User: The target is a SnoaL-like domain-containing protein from Bacteroidota, and the starting design is a 71-residue minibinder.

Target: METMNLPEVVSELVKAQNRHDSIVYANCFAETAVVVDEGQTYNGRTEIERWIKNANENYKIIMKPVRYTETGLTGVLSAEVSGSFDGSPLVLHYHLVFIDGFIQSLKVSI

Starting binder: QSLAGLSFDELRRRFGFEPPALSFGFEKIAQGLKDPDASEETRRRAREEYARIARENPAFRRAFEAFQASQ

Computed backbone of the complex, before any changes:
């Protein structure tokens, strides 16, 4: 596997995820950021922190990046996601929009 | 009684779905299949992952079929 060039904020997001550090994870997002996951919307750092904290408590998610592509201020991180769930590992796609070095929006999809 | 509108947690409690059967992977696959705005590529990935998991996990297959029937 060749080296993957991730934006600094995306690299920090992956590290925070893999430490299950919900506070650092949420701080990768802009104050007004939005996460869409499983048809639910989470607005702002406080809701995003709770969302990821709950996911970590339930599943102990680990992300292994496998592909990253970007165009302008958008990017798609493809990651092999493992944890305490049937079908682990599963490849997920993280659709990102950036602003000023922060994540402004994230949509998680299969 | 309609199962529409029940939360995932409520379905687990009411119908005895085990966490692995209604877990993270189950929810991602279900969303990929039911989201009307999903791309065809996302739908194809969801079908592929369902087939992979259901082949070797009959409980997962049964839980997913019950969930789809409840929609």
């Amino acid at each position: 596997m060749e080296t993957m060039n991730l934006p600094e904020v995306v690299s920090e997001l992956v590290k925070a995820q893999n430490r299950h550090d919900s506070i650092v994870y949420a701080n990768c997002f802009a104050e007004t950021a939005v996460v869409v996951d499983e048809g639910q919307t989470y607005n702002g750092r406080t809701e995003i922190e709770r969302w990821i904290k709950n996911a970590n408590e339930n599943y102990k998610i680990i992300m292994k990046p496998v592909r990253y592509t970007e165009t302008g201020l958008t990017g798609v991180l493809s990651a092999e996601v493992s944890g305490s769930f049937d079908g682990s590992p599963l490849v997920l796609h993280y659709h990102l929009v950036f602003i000023d070095g922060f994540i402004q929006s994230l949509k998680v999809s299969i | 009684q309609s199962l529409a509108g029940l939360s995932f947690d409520e379905l687990r409690r009411r119908f005895g779905f085990e966490p692995p059967a209604l877990s993270f992977g189950f929810e991602k696959i279900a969303q990929g299949l039911k989201d009307p705005d999903a791309s065809e590529e996302t739908r194809r990935r969801a079908r592929e992952e369902y087939a992979r998991i259901a082949r070797e996990n009959p409980a997962f297959r049964r839980a997913f079929e019950a969930f789809q029937a409840s929609q």

What site does the binder cover?

Reply: All structures and outcomes here are computed predictions, untested by experiment. The target offers a hydrophobic patch of Y59, I61, V81, F85, L90 and L92, along with acidic D37 and E38 and a loop carrying D86. The binder meets this site mainly with helices 2 and 3. Each trial is compared with the best design so far, called the reference.

User: Binder F60, in helix 4, has no steady target contact. Imagine a version differing only by F60M. How would its affinity compare?

Reply: Predicted affinity is much lower, and the binder cannot be placed confidently. Interface contacts don't explain this; the aromatic ring may support the binder's own fold. The starting design remains the reference.

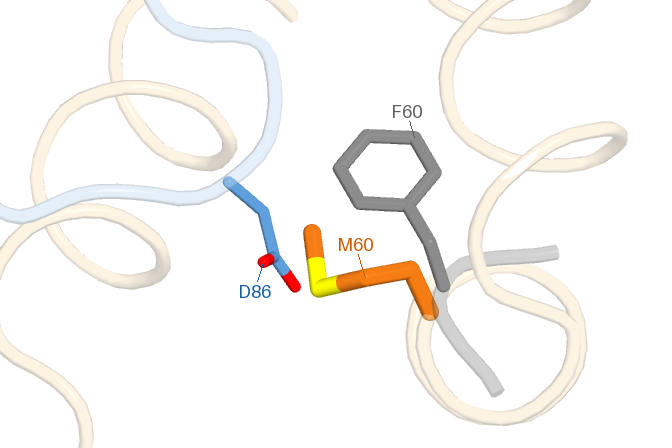
F60M overlaid on the reference pose, with the old side chain gray, the new one orange and target D86 blue. Each close-up shows one of several predicted models, with close polar atoms joined by dashes; the discussion ignores those that don't recur across predictions.

User: Binder E27 and Q31 rest against target E38, while A46 grazes target I110. Summarise the binding consequence of E27K, Q31R and A46S.

Reply: Sharply reduced predicted binding, with no reliable pose. Positive charges near an acidic residue look attractive, but this set is dropped, and no single substitution can be blamed.

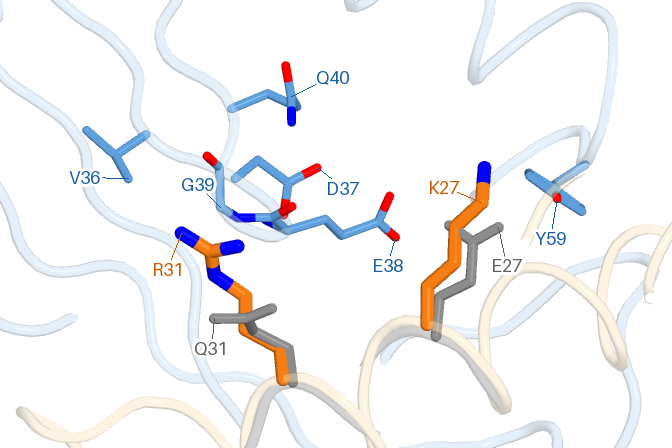
E27K and Q31R overlaid on the reference pose near target D37, E38 and Y59.

User: Binder K28 forms salt bridges with target D37 and E38 and lies against L90 and L92. Is K28L a gain or a loss?

Reply: A large predicted loss, with the placement uncertain, so lysine stays. It probably suits this spot because its hydrocarbon stem meets the target's leucines while its charged tip reaches the acids. Leucine offers only the hydrocarbon.

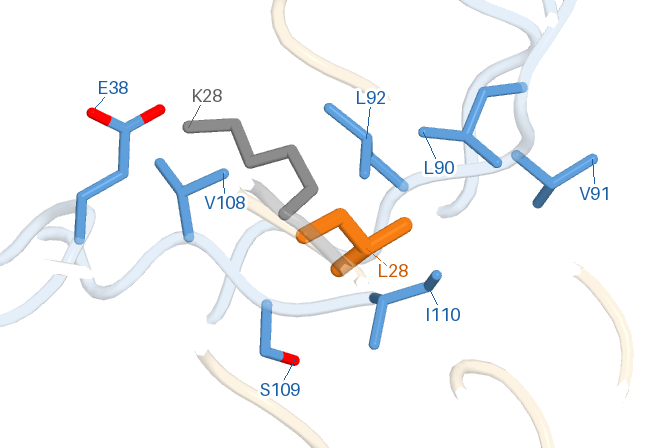
K28L overlaid on the reference pose near target E38, L90 and L92.

User: Binder P20 has no steady contact, F24 nestles among target Y59, I61, V81, F85 and L92, and K28 pairs with the target's acids. How would affinity compare with P20Y, F24P and K28R?

Reply: It is predicted to be far lower, with no dependable pose, so the set is discarded. Proline at 24 removes the ring and may distort helix 2, though the other substitutions could contribute.

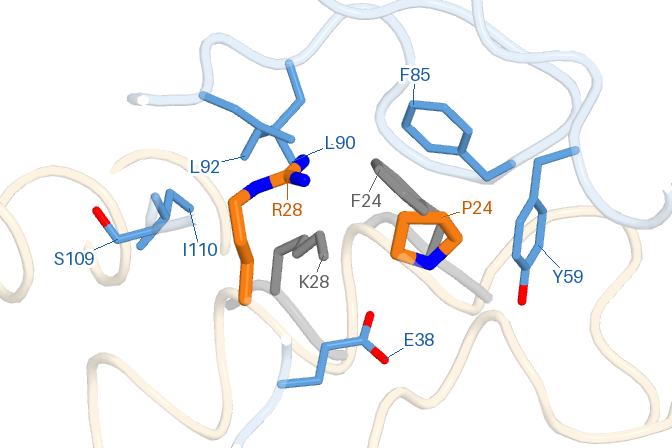
F24P and K28R overlaid on the reference pose near target E38, Y59, F85 and L92.

User: Binder R52 hydrogen-bonds to the target backbone at G87 and P89, while binder F60 lacks a steady contact. Summarise the effect of R52W with F60Y.

Reply: Greatly reduced modelled binding, without a convincing pose, and neither is kept. Tryptophan probably cannot reproduce arginine's hydrogen bonds, but position 60 has already proved sensitive on its own.

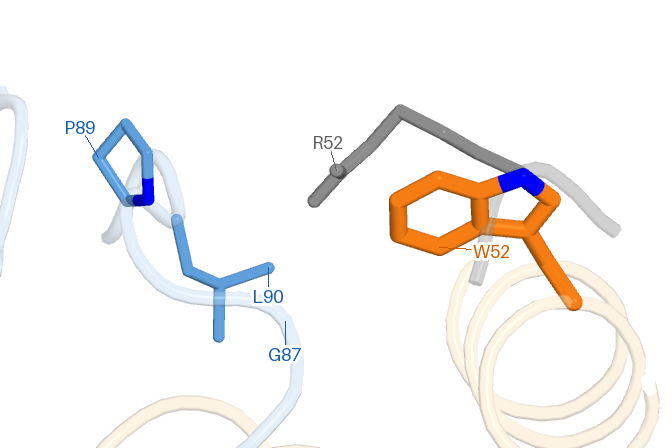
R52W overlaid on the reference pose near target G87, P89 and L90.

User: Binder Q31 touches target E38, and E49 lies against target L90 and I110. Is Q31N with E49L a gain or a loss?

Reply: A predicted loss, so the reference stands. Leucine might seem suited to those hydrophobic neighbours, but the pose is too uncertain to show what either substitution does.

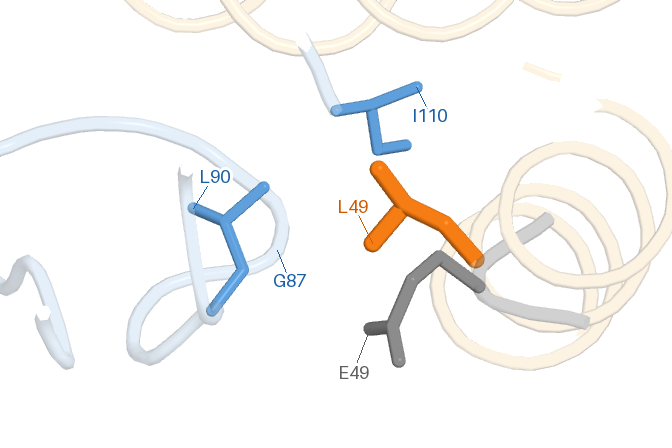
E49L with target G87, L90 and I110.

User: Binder S23 brushes target Y59, and F24 occupies the hydrophobic patch. Imagine S23L with F24Y. How would affinity compare?

Reply: Predicted affinity is higher, and this becomes the reference. Binder L23 still only brushes Y59, and Y24 meets the same target residues as before, so these contacts don't explain the gain. Tyrosine preserves the aromatic packing, and leucine may steady the helix.

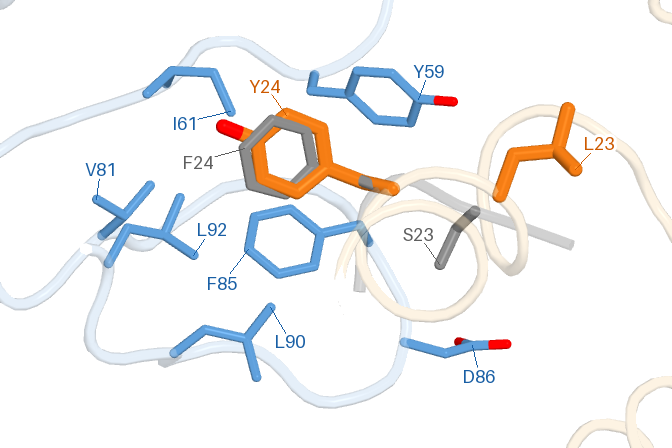
F24Y and S23L with target Y59, I61, V81, F85 and L92.

User: Binder A21 now shares a backbone hydrogen bond with target D86, and Y24 sits in the patch. Summarise the consequence of A21Q with Y24L.

Reply: Strongly reduced predicted binding, with no trustworthy placement, so both are dropped. Leucine may fill the patch less well than a broad ring, although its effect is not isolated.

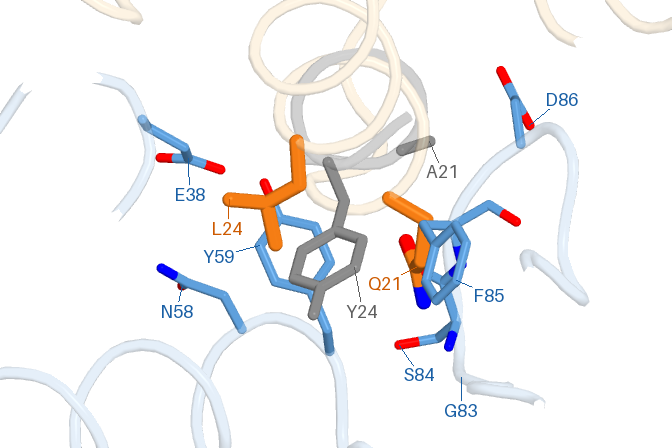
Y24L and A21Q overlaid on the reference pose near target Y59, F85 and D86.

User: Binder G32 grazes target I110, E49 meets target L90 and I110, and I53 rests on target G87. Do G32K, E49D and I53Q make a gain or a loss?

Reply: A large computed loss, leaving the pose unresolved and the reference unchanged. Crowding at 32, shorter reach at 49 or lost hydrophobic packing at 53 could each contribute.

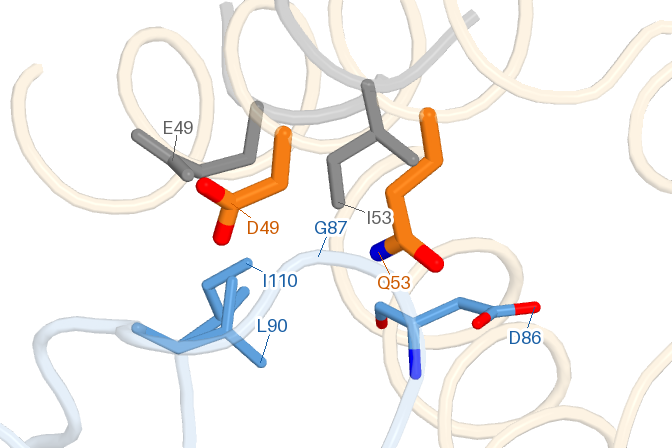
E49D and I53Q overlaid on the reference pose near target G87, L90 and I110.

User: In this reference, binder P20 leans on target Y59 and hydrogen-bonds to it through the backbone. How would affinity compare with P20G alone?

Reply: Predicted affinity is lower, so proline stays. Glycine keeps the hydrogen bond but loses the packing, which may matter in this particular design. Elsewhere, binder I29 gains contact with target I110, and binder E27 is no longer close to the like charge of target E38, apparently without compensating.

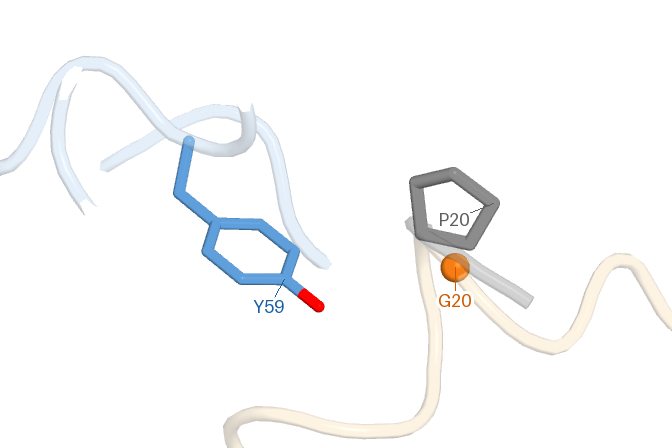
P20G with target Y59.

User: Binder G5 has no steady contact, L23 skims target Y59, and Q31 touches target E38. Summarise the effect of G5A, L23V and Q31L.

Reply: Reduced predicted binding, and none is carried forward. The contacts are essentially unchanged and offer no explanation. Valine's weaker preference for helices, or nonpolar leucine beside an acid, might be responsible.

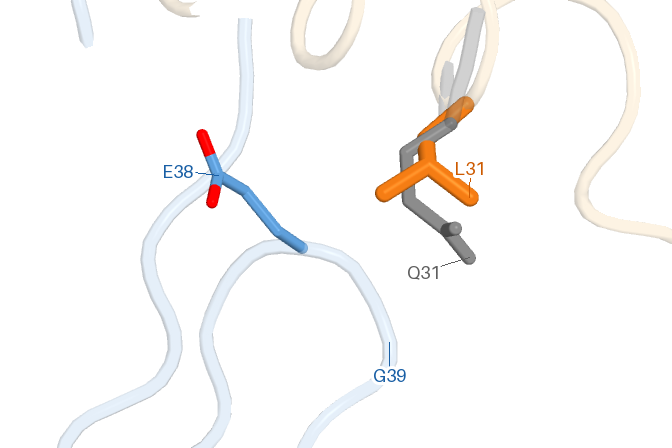
Q31L with target E38 and G39.

User: Binder G25 makes only glancing contact with target F85, D86 and L90. Is G25A a gain or a loss?

Reply: A predicted gain, giving a new reference. Alanine touches the same residues just as lightly, so the likely benefit is a steadier helix 2, with flexible glycine replaced by a small residue that favors helices.

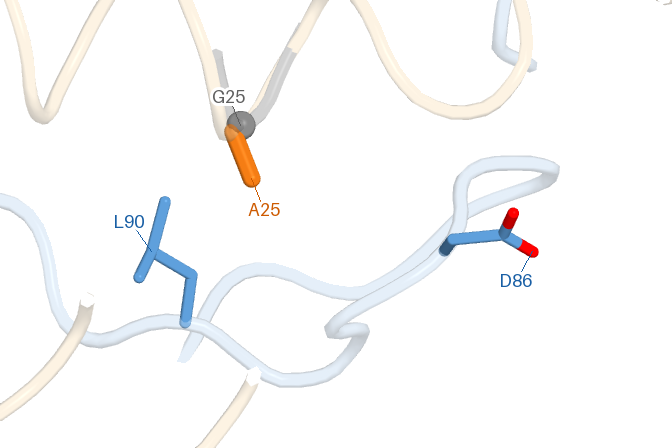
G25A with target D86 and L90.

User: Binder A21 bonds to the backbone of target D86, and E49 lies against target L90 and I110. Imagine A21H with E49A. How would affinity compare?

Reply: Predicted affinity is comparable, and the reference stays. Binder H21 keeps the backbone bond, while A49 scarcely reaches its neighbours. The glutamate's packing seems dispensable here, unless the two substitutions offset each other.

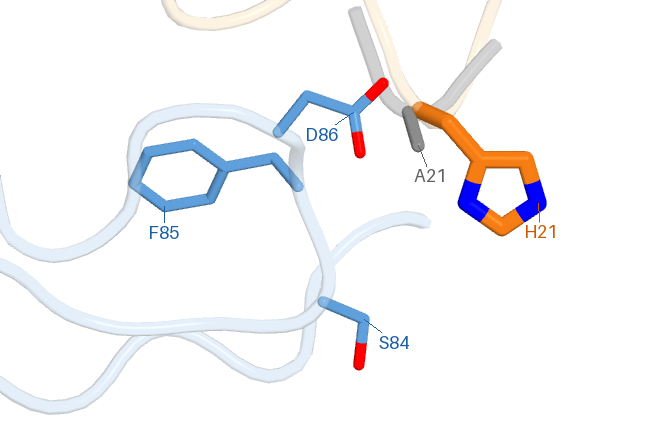
A21H with target S84, F85 and D86.

User: Binder A21 has that backbone bond, E27 touches target E38, and A63 has no steady contact. Summarise the consequence of A21R, E27Q and A63L.

Reply: Enhanced predicted binding, and all three enter the reference. Binder R21 keeps the backbone bond and adds a salt bridge to target D86. Q27 touches target E38 without carrying a like charge, and L63 stays off the interface. Better charge matching is a plausible cause, though no substitution is isolated.

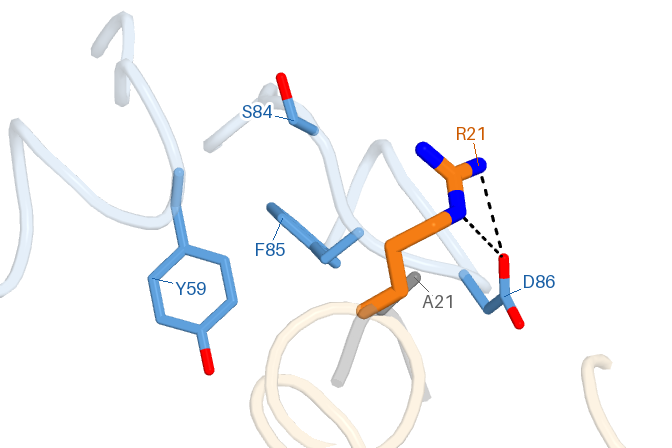
A21R with target Y59, S84, F85 and D86.

User: Binder P20 still has its packing and backbone hydrogen bond with target Y59. On this reference, is P20G a gain or a loss?

Reply: Seemingly neither; the prediction is a wash, and proline is retained. Glycine again keeps only the hydrogen bond. The substitutions adopted since its earlier trial may make proline's packing or rigidity less important.

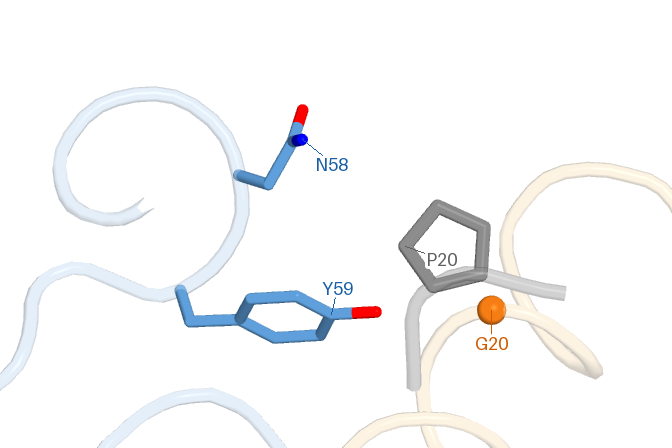
P20G with target N58 and Y59.

User: Binder R21 holds target D86 by backbone and side chain, and Y24 fills the hydrophobic patch. How would affinity compare with R21A and Y24P?

Reply: Expected affinity is far lower, with no credible pose, so both are rejected. Alanine at 21 served in earlier references, which points toward proline removing the ring and disrupting the helix, though the lost salt bridge may add to it.

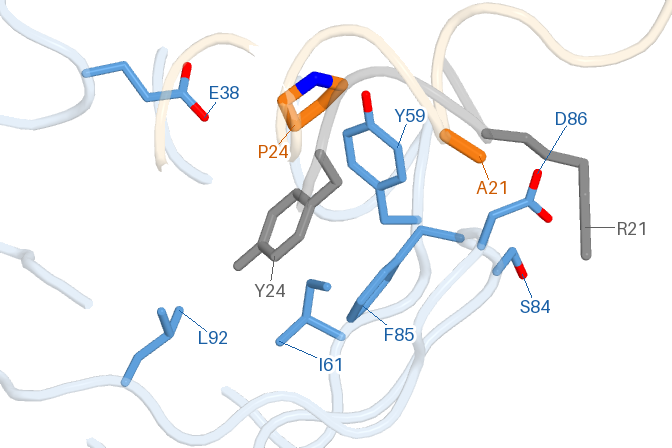
Y24P and R21A overlaid on the reference pose near target Y59, F85, D86 and L92.

User: Given binder R21's backbone bond and salt bridge to target D86, summarise the effect of R21M alone.

Reply: Greatly reduced predicted binding, so arginine stays. The backbone bond survives, but the salt bridge goes, as does binder N57's hydrogen bond to D86. Alanine and histidine were tolerated in an earlier design, so missing charge is probably only part of the cause; methionine may also unsettle the fit around this target loop.

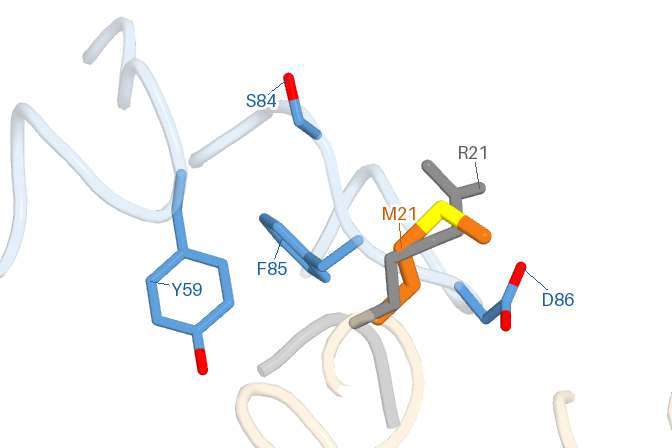
R21M with target Y59, S84, F85 and D86.

User: Binder P20 rests on target Y59 and bonds to it through the backbone. Is P20F a gain or a loss?

Reply: A large predicted loss, and it is not kept. The binder shifts, with F20 lying against target V9 and E12, and binder N57 loses its bond to target D86. The bulky ring may not fit the original arrangement.

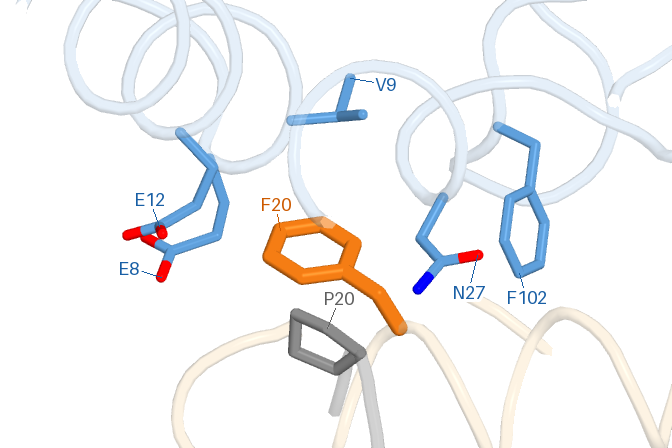
P20F near target E8, V9 and E12, with the reference binder overlaid on the variant's pose.

User: Binder Q68, in helix 4, has no steady target contact. Imagine Q68E. How would affinity compare?

Reply: Predicted affinity is roughly unchanged, and the reference holds. Glutamate makes no steady contact either, so its charge is probably too distant to matter.

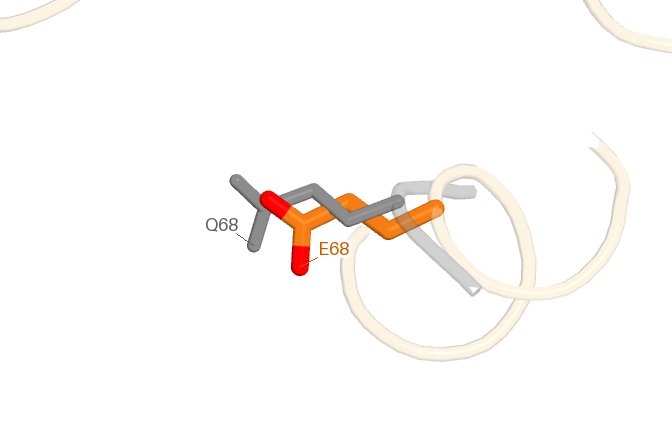
Q68E, with no target residue close enough to be drawn.

User: Which design is best overall?

Reply: The one carrying A21R, S23L, F24Y, G25A, E27Q and A63L. It is predicted to bind far better than the starting design, and its interface is modelled with confidence.

Its sequence: QSLAGLSFDELRRRFGFEPPRLLYAFQKIAQGLKDPDASEETRRRAREEYARIARENPAFRRLFEAFQASQ

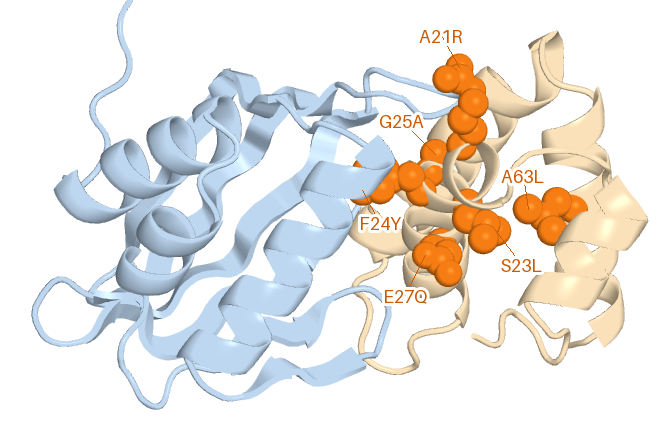
The whole final complex, with the target pale blue, the binder pale orange and side chains that differ from the start as orange spheres.

User: What does this target want from a binder?

Reply: The predictions favor an aromatic residue at binder position 24, set against target Y59, I61, V81, F85 and L92. They also favor positive charges at particular places: lysine at 28, reaching target D37 and E38, and arginine at 21, pairing with target D86. Helix 2 does better with alanine than glycine at 25. The best design also has leucine at 23 and neutral glutamines at 27 and 31 beside target E38, though their individual contributions are unknown.

Around that core, binder R52 and N57 hydrogen-bond to the target's D86 to P89 loop. Binder R45 bonds to target H93, binder D35 pairs with target K107, and binder I29 and E49 rest on target I110.

The predictions argue against hydrophobic replacements such as leucine at 28 or methionine at 21, a bulky ring at 20, and, from combined substitutions only, proline or leucine at 24. They also favor keeping binder F60, even though it makes no steady contact with the target.